# Residue replacements in a minibinder against the chaperone NapD

The target is the chaperone NapD from Gammaproteobacteria.

Target sequence: MNICSAIVHAKPEMAGVVRTDLERFPGVEIHGGVEEGKLIVTLEGENDDALADTMAEFNDVTGVINTVMIYHYCAEESADEEVSK

Starting binder sequence: SPYLSEFAKEAIINFRIVRPKIPEKDREETQKFFDDALKLLKKDPNMEYVFTNRRKGGKLEHRIKIIKKNN

This is the structural model for those sequences.
Amino acid sequence: MNICSAIVHAKPEMAGVVRTDLERFPGVEIHGGVEEGKLIVTLEGENDDALADTMAEFNDVTGVINTVMIYHYCAEESADEEVSK
Amino acid sequence: SPYLSEFAKEAIINFRIVRPKIPEKDREETQKFFDDALKLLKKDPNMEYVFTNRRKGGKLEHRIKIIKKNN
């Protein structure tokens, strides 16, 4: 289980288009900040490498200035929890 | 606080959004780590931080990575 969160800075005039384009990526949600061009983005998935690749692709979206990662949560699969109970 | 850096304000909002996505068993420990970490951050507008929690073998590890803006 992997959760990343970031702020994607976008040109203010392009923030709506950027939001729409970012929402096309699997596991991506936009939680606000569109009016300010500071999009609050979460990215979920089961594979750290896939999440990293997706986040790197944000910078190729037209209108994105940069991406600032804030938080990362990762956990191994829940097999240990099932065994330890 | 009116004296929080802009990064700290954004990080608080960001974590509030992430918190319900974190498995319930880790929420309180992660929240405490985040609150404690915020108290220790330097008030430097050129500094940014990545907060990481990793569960390995039943233990939750906590890390702060410092990223320097505009080197």

All structures and outcomes here are predictions from a structural model, plausible but never measured.

## F51→P

The first candidate carries F51→P in the binder's first strand and is predicted to destabilize the complex greatly. Binder F51 forms backbone hydrogen bonds with target I70 and H72 and rests against target I70 and Y71. With proline, the binder cannot be placed reliably on NapD. Proline has no amide hydrogen and fits poorly in a paired strand, so it probably disrupts the pairing between the proteins. The starting design is retained.

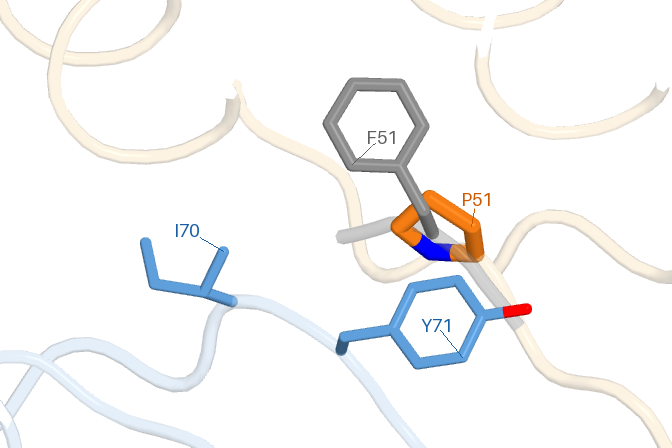
Binder F51→P beside target I70 and Y71, with the old side chain in gray, the new one in orange and target residues in blue. These views use one predicted model apiece and draw its polar contacts as dashes; the text goes by what most predictions agree on, which may be fewer bonds.

## V50→T

With V50→T, one position earlier in the strand, the modelled interaction gets stronger. Binder V50 lies against target M69. Threonine preserves that contact and adds a hydrogen bond to the M69 backbone. The two side chains have nearly the same branched shape, so the likely benefit is a polar bond gained without disturbing the fit. This candidate becomes the best design so far.

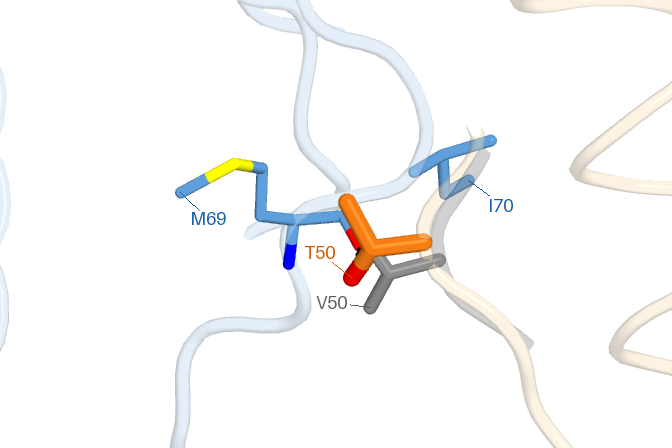
Binder V50→T beside target M69 and I70.

## K68→P

The binder loop replacement K68→P leaves predicted stability about the same. Neither lysine nor proline makes lasting contact with NapD here, which may explain why such a different residue is tolerated. The best design so far keeps K68.

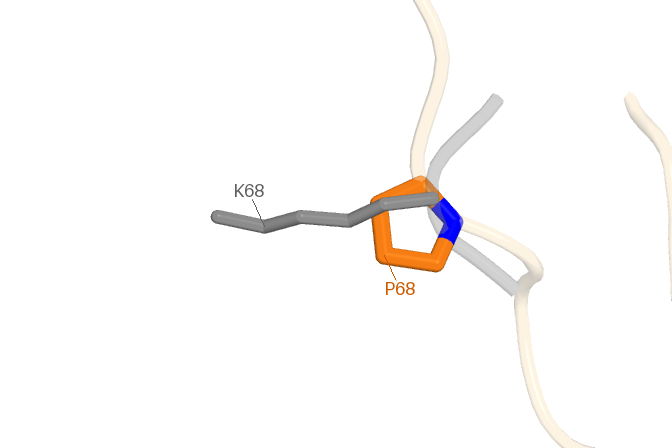
Binder K68→P, with no target residue near enough to show.

## A11→I

In the binder's first helix, A11→I weakens the modelled interaction. Alanine only grazes target I70, whereas isoleucine sits against it, and binder N53 gains contact with target Y73. However, binder N14 no longer nestles against target S5, and binder F15 loses target Y71. The extra bulk seems to make its own contact at its neighbours' expense. The replacement is dropped.

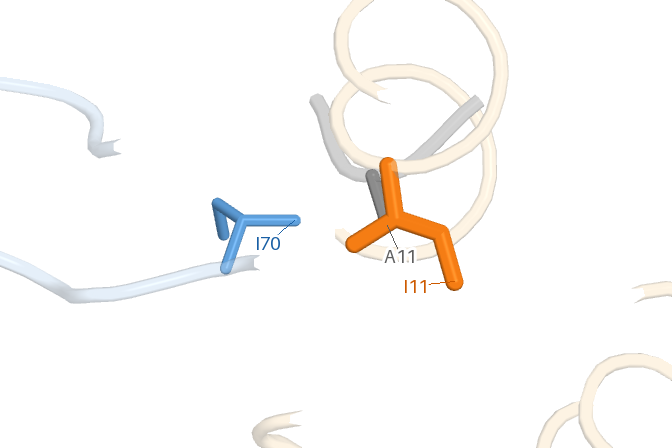
Binder A11→I beside target I70.

## R54→H/R55→P

A large predicted destabilization follows from R54→H/R55→P in the binder's first strand. Binder R54 forms a salt bridge with target D48 and leans on target C74; histidine loses the bridge and hardly reaches C74. Binder P55 touches target C74 through E77, but lacks the backbone hydrogen bonds that R55 makes with target C74 and E76. Several contacts elsewhere also disappear. Either replacement could account for the damage, and neither is kept.

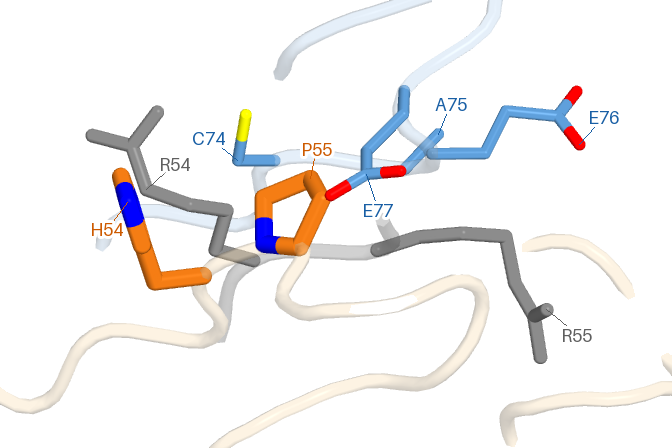
Binder R54→H/R55→P near target C74, A75, E76 and E77, with the old binder superimposed on the new pose.

## A11→W

The candidate with A11→W is predicted to destabilize the complex. Tryptophan makes fuller contact with target I70, but binder F15 loses target Y71, and binder R55 loses its backbone hydrogen bond to target E76. Isoleucine costs the same F15 contact, suggesting that large side chains here interfere with the seating of the helix. Alanine stays.

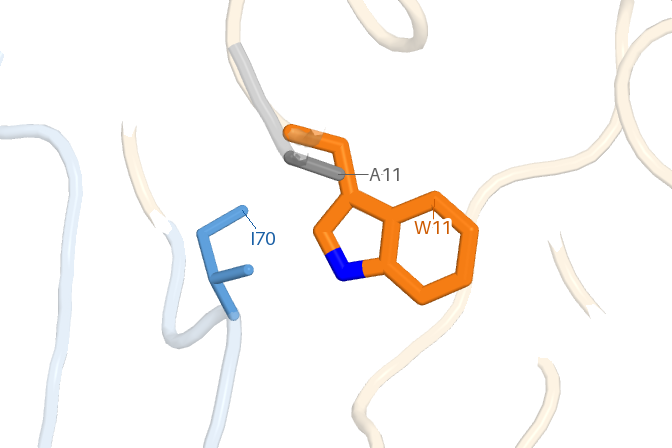
Binder A11→W beside target I70.

## F15→D

The modelled interaction gets much weaker with F15→D in the first helix. Binder F15 lies against the aromatic target residue Y71, which the short aspartate scarcely reaches. The backbone bond from binder R55 to target E76 also goes. Trading a broad nonpolar surface for a charge that prefers water is the probable cause, and F15 is retained.

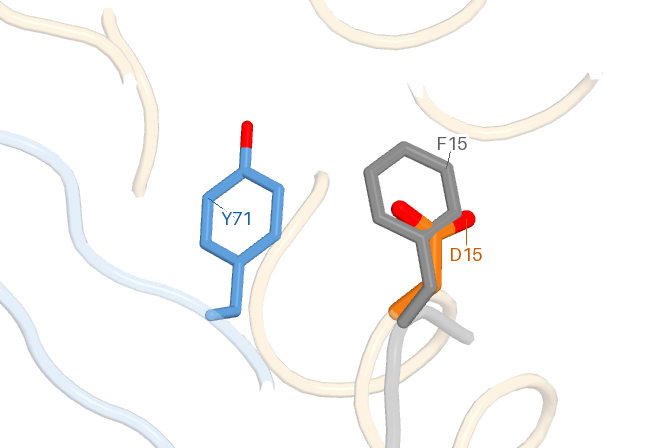
Binder F15→D beside target Y71.

## I17→M/F51→I

Together, I17→M/F51→I make little difference to predicted stability. In the first helix, binder M17 keeps the contact with target H31 but gives up target I40, which binder I13 now touches. In the strand, binder I51 preserves the backbone bonds to target I70 and H72 and the contact with target Y71, while binder R55 loses target A75. The intact strand pairing may explain the tolerance, although opposing effects could also cancel. The pair is not carried forward.

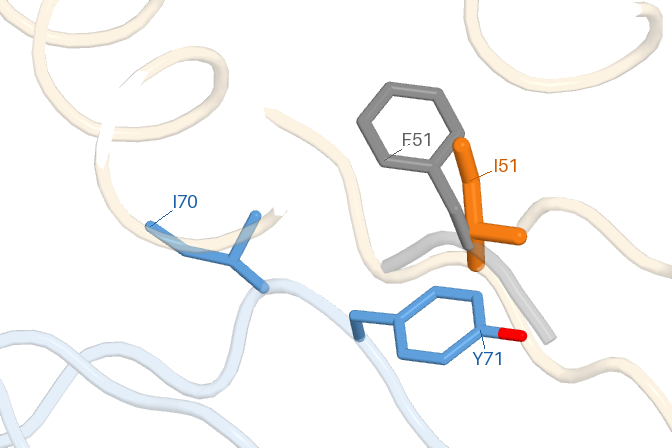
Binder F51→I beside target I70 and Y71.

## N14→H/T52→F

For N14→H/T52→F, the modelled interaction is essentially unchanged. Binder N14, in the first helix, hydrogen-bonds to target S5 and touches target I70. Histidine does both and also reaches target A6, I7 and I40. Binder F52 keeps threonine's contact with target H72 and adds target M69, while binder I17 loses target I40. A broader set of contacts thus need not improve the prediction, and the best design so far stands.

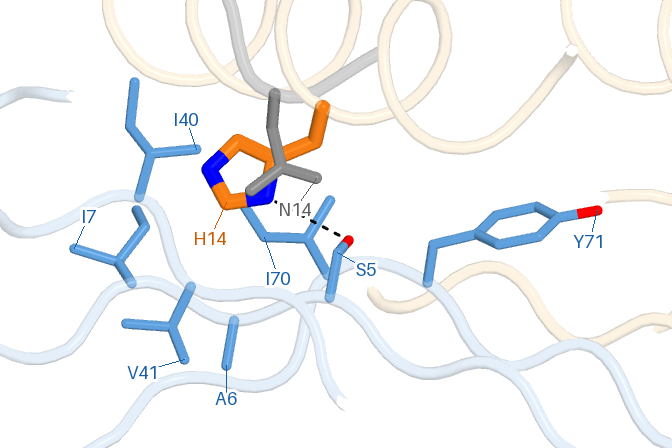
Binder N14→H among target S5, A6, I7, I40, V41, I70 and Y71.

## N14→H/K68→P

The combination N14→H/K68→P is predicted to stabilize the complex. Binder H14 again keeps the hydrogen bond to target S5 while spreading over target A6, I7, I40 and I70. Binder P68 has no lasting target contact. Elsewhere, binder I17, K21 and N53 lose close packing with target I40, T42 and Y71, respectively.

Since K68→P alone changes little, histidine probably contributes, its ring offering both a polar bond and a wider surface. Yet N14→H brings no gain alongside T52→F, so its benefit may depend on the accompanying replacement. Both H14 and P68 join T50 in the best design so far.

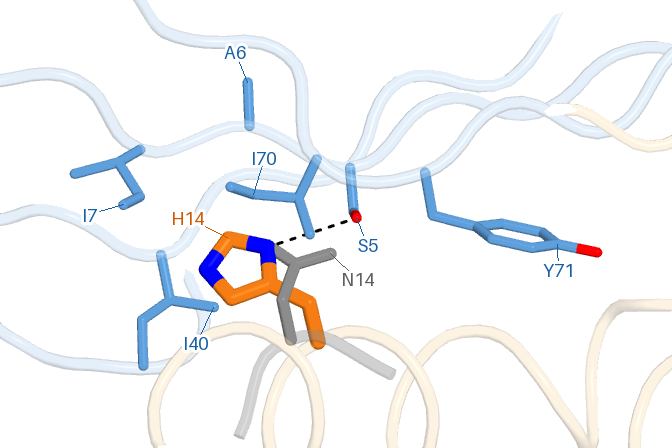
Binder N14→H among target S5, A6, I7, I40, I70 and Y71.

## K65→E

Reversing a charge in the binder's second strand with K65→E has no clear effect on the modelled interaction. Neither side chain engages NapD steadily, consistent with a position outside the interface. Lysine is kept.

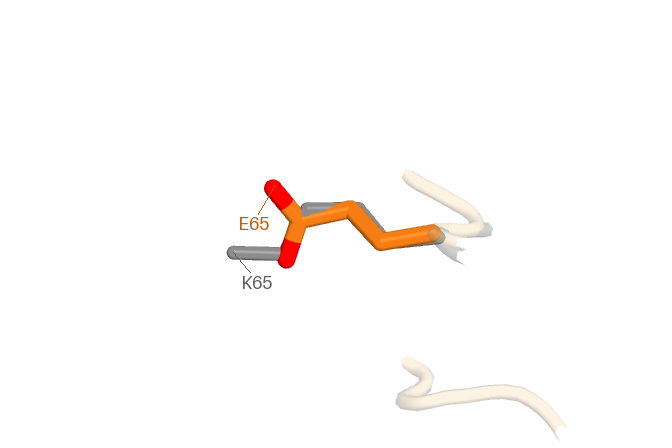
Binder K65→E, with no target residue close enough to appear.

## R55→E

The charge reversal R55→E, in the first strand, is predicted to destabilize the complex severely. Both residues make a backbone hydrogen bond with target C74 and touch target A75, so the contacts do not explain the result. One possibility is electrostatic: this part of NapD carries the acidic D48, E76 and E77, which would suit arginine and repel glutamate. The binder keeps R55.

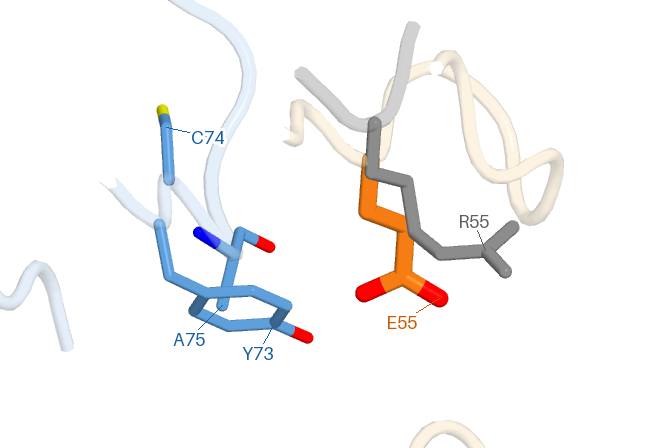
Binder R55→E beside target Y73, C74 and A75.

## A11→W in the presence of H14 and P68

When A11→W is made in the binder that now carries H14 and P68, the modelled interaction gets far weaker. Tryptophan again settles against target I70, and binder K21 gains packing with target T42 and E44, but binder F15 loses target Y71. Every enlargement of binder A11 shares that loss, which supports the inference that the position needs to stay small. The candidate is set aside.

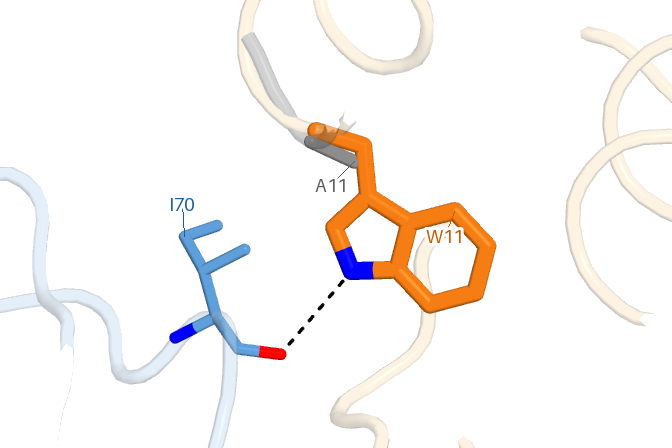
Binder A11→W next to target I70.

## Y49→Q/I67→V

Predicted stability falls sharply with Y49→Q/I67→V. In the first strand, binder Y49 and its glutamine replacement both only brush target M69 and I70. In the loop, valine loses the faint contact of binder I67 with target V68 and M69. Binder V18 also parts from target I3.

These modest changes do not readily explain so large an effect. The original side chains might support the binder's own fold, but their roles cannot be separated here. Both are retained.

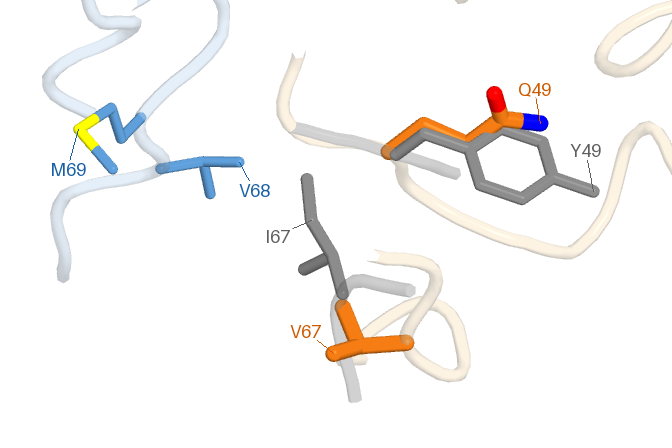
Binder Y49→Q/I67→V near target V68 and M69.

## D26→A

In the second helix, D26→A greatly weakens the modelled interaction. Binder D26 sits against target Y73 and hydrogen-bonds to it; with alanine, no dependable bound arrangement emerges. A carboxylate is a good acceptor for a tyrosine hydroxyl, and a methyl group cannot fill that role, so the replacement probably removes an anchor. Aspartate stays.

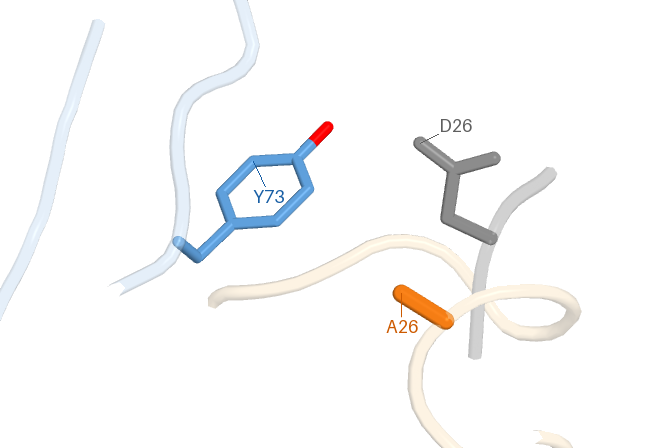
Binder D26→A beside target Y73.

## H62→N

The second-strand replacement H62→N strengthens the modelled interaction. Neither residue makes persistent contact with NapD, so there is no direct explanation. Elsewhere, binder K21 gains packing with target T42, and binder N53 with target Y71 and Y73, while binder I22 loses target Y71. A subtle adjustment of the binder's shape may be responsible. This candidate becomes the best design so far.

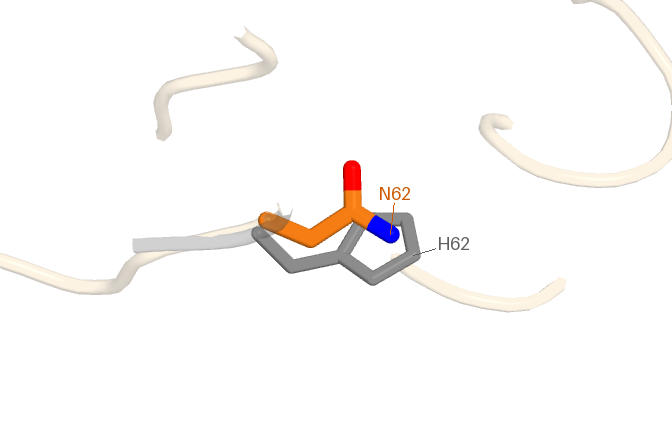
Binder H62→N, with no target residue within drawing range.

## F51→L

Back in the first strand, F51→L is predicted to destabilize the complex substantially. Leucine keeps the backbone bonds to target I70 and H72 and the contact with target Y71, but no longer fits snugly against I70. Binder K21 also loses target T42, and binder I67 loses target V68.

Isoleucine is tolerated here in an earlier design, alongside I17→M, so an aromatic ring is not always required. Shape or strand preference may matter, since phenylalanine and isoleucine generally suit strands better than leucine does. The binder keeps F51.

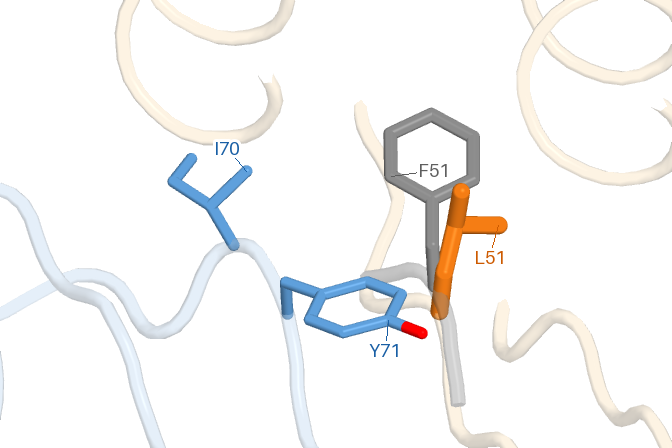
Binder F51→L beside target I70 and Y71.

## The design with N14→H/V50→T/H62→N/K68→P

The best design overall carries N14→H/V50→T/H62→N/K68→P. Its modelled interaction is much stronger than that of the starting design, and its interface is predicted with confidence.

Final binder sequence: SPYLSEFAKEAIIHFRIVRPKIPEKDREETQKFFDDALKLLKKDPNMEYTFTNRRKGGKLENRIKIIPKNN

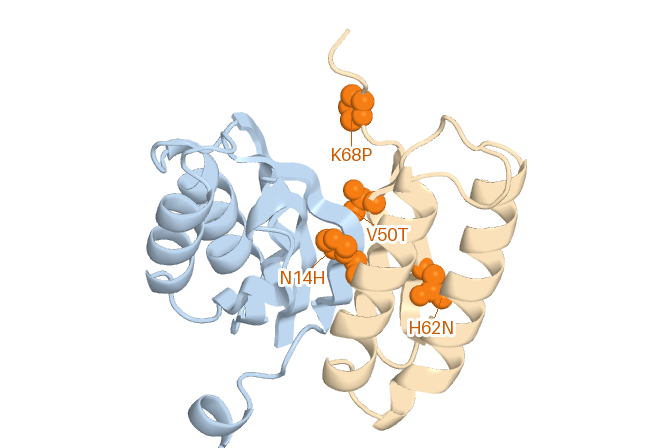
The whole final complex, with NapD in pale blue, the binder in pale orange and the side chains that differ from the start as orange spheres.

## What NapD wants from a binder

The predictions favor a binder strand whose backbone, at F51, N53 and R55, pairs with target I70, H72, C74 and E76. Along it, they favor threonine at binder position 50 to bond with the target M69 backbone, and phenylalanine at 51 to cover target I70 and Y71. Arginines at binder positions 54 and 55 appear to suit the acidic surroundings, with R54 bridging to target D48.

In the binder's helices, the preferred pattern is a small residue at 11, histidine at 14 against target S5 and its neighbours, a large nonpolar ring at 15 against target Y71, and a hydrogen-bond acceptor at 26 for target Y73. Binder K21 adds salt bridges to target E29 and E44, though no candidate tests it. Away from the interface, binder N62 is favored, as is P68 in company with H14.

The predictions argue against proline in the pairing strand, bulk at binder position 11, acidic residues at 15 or 55, alanine at 26, leucine at 51, and shrinking binder Y49 and I67 together.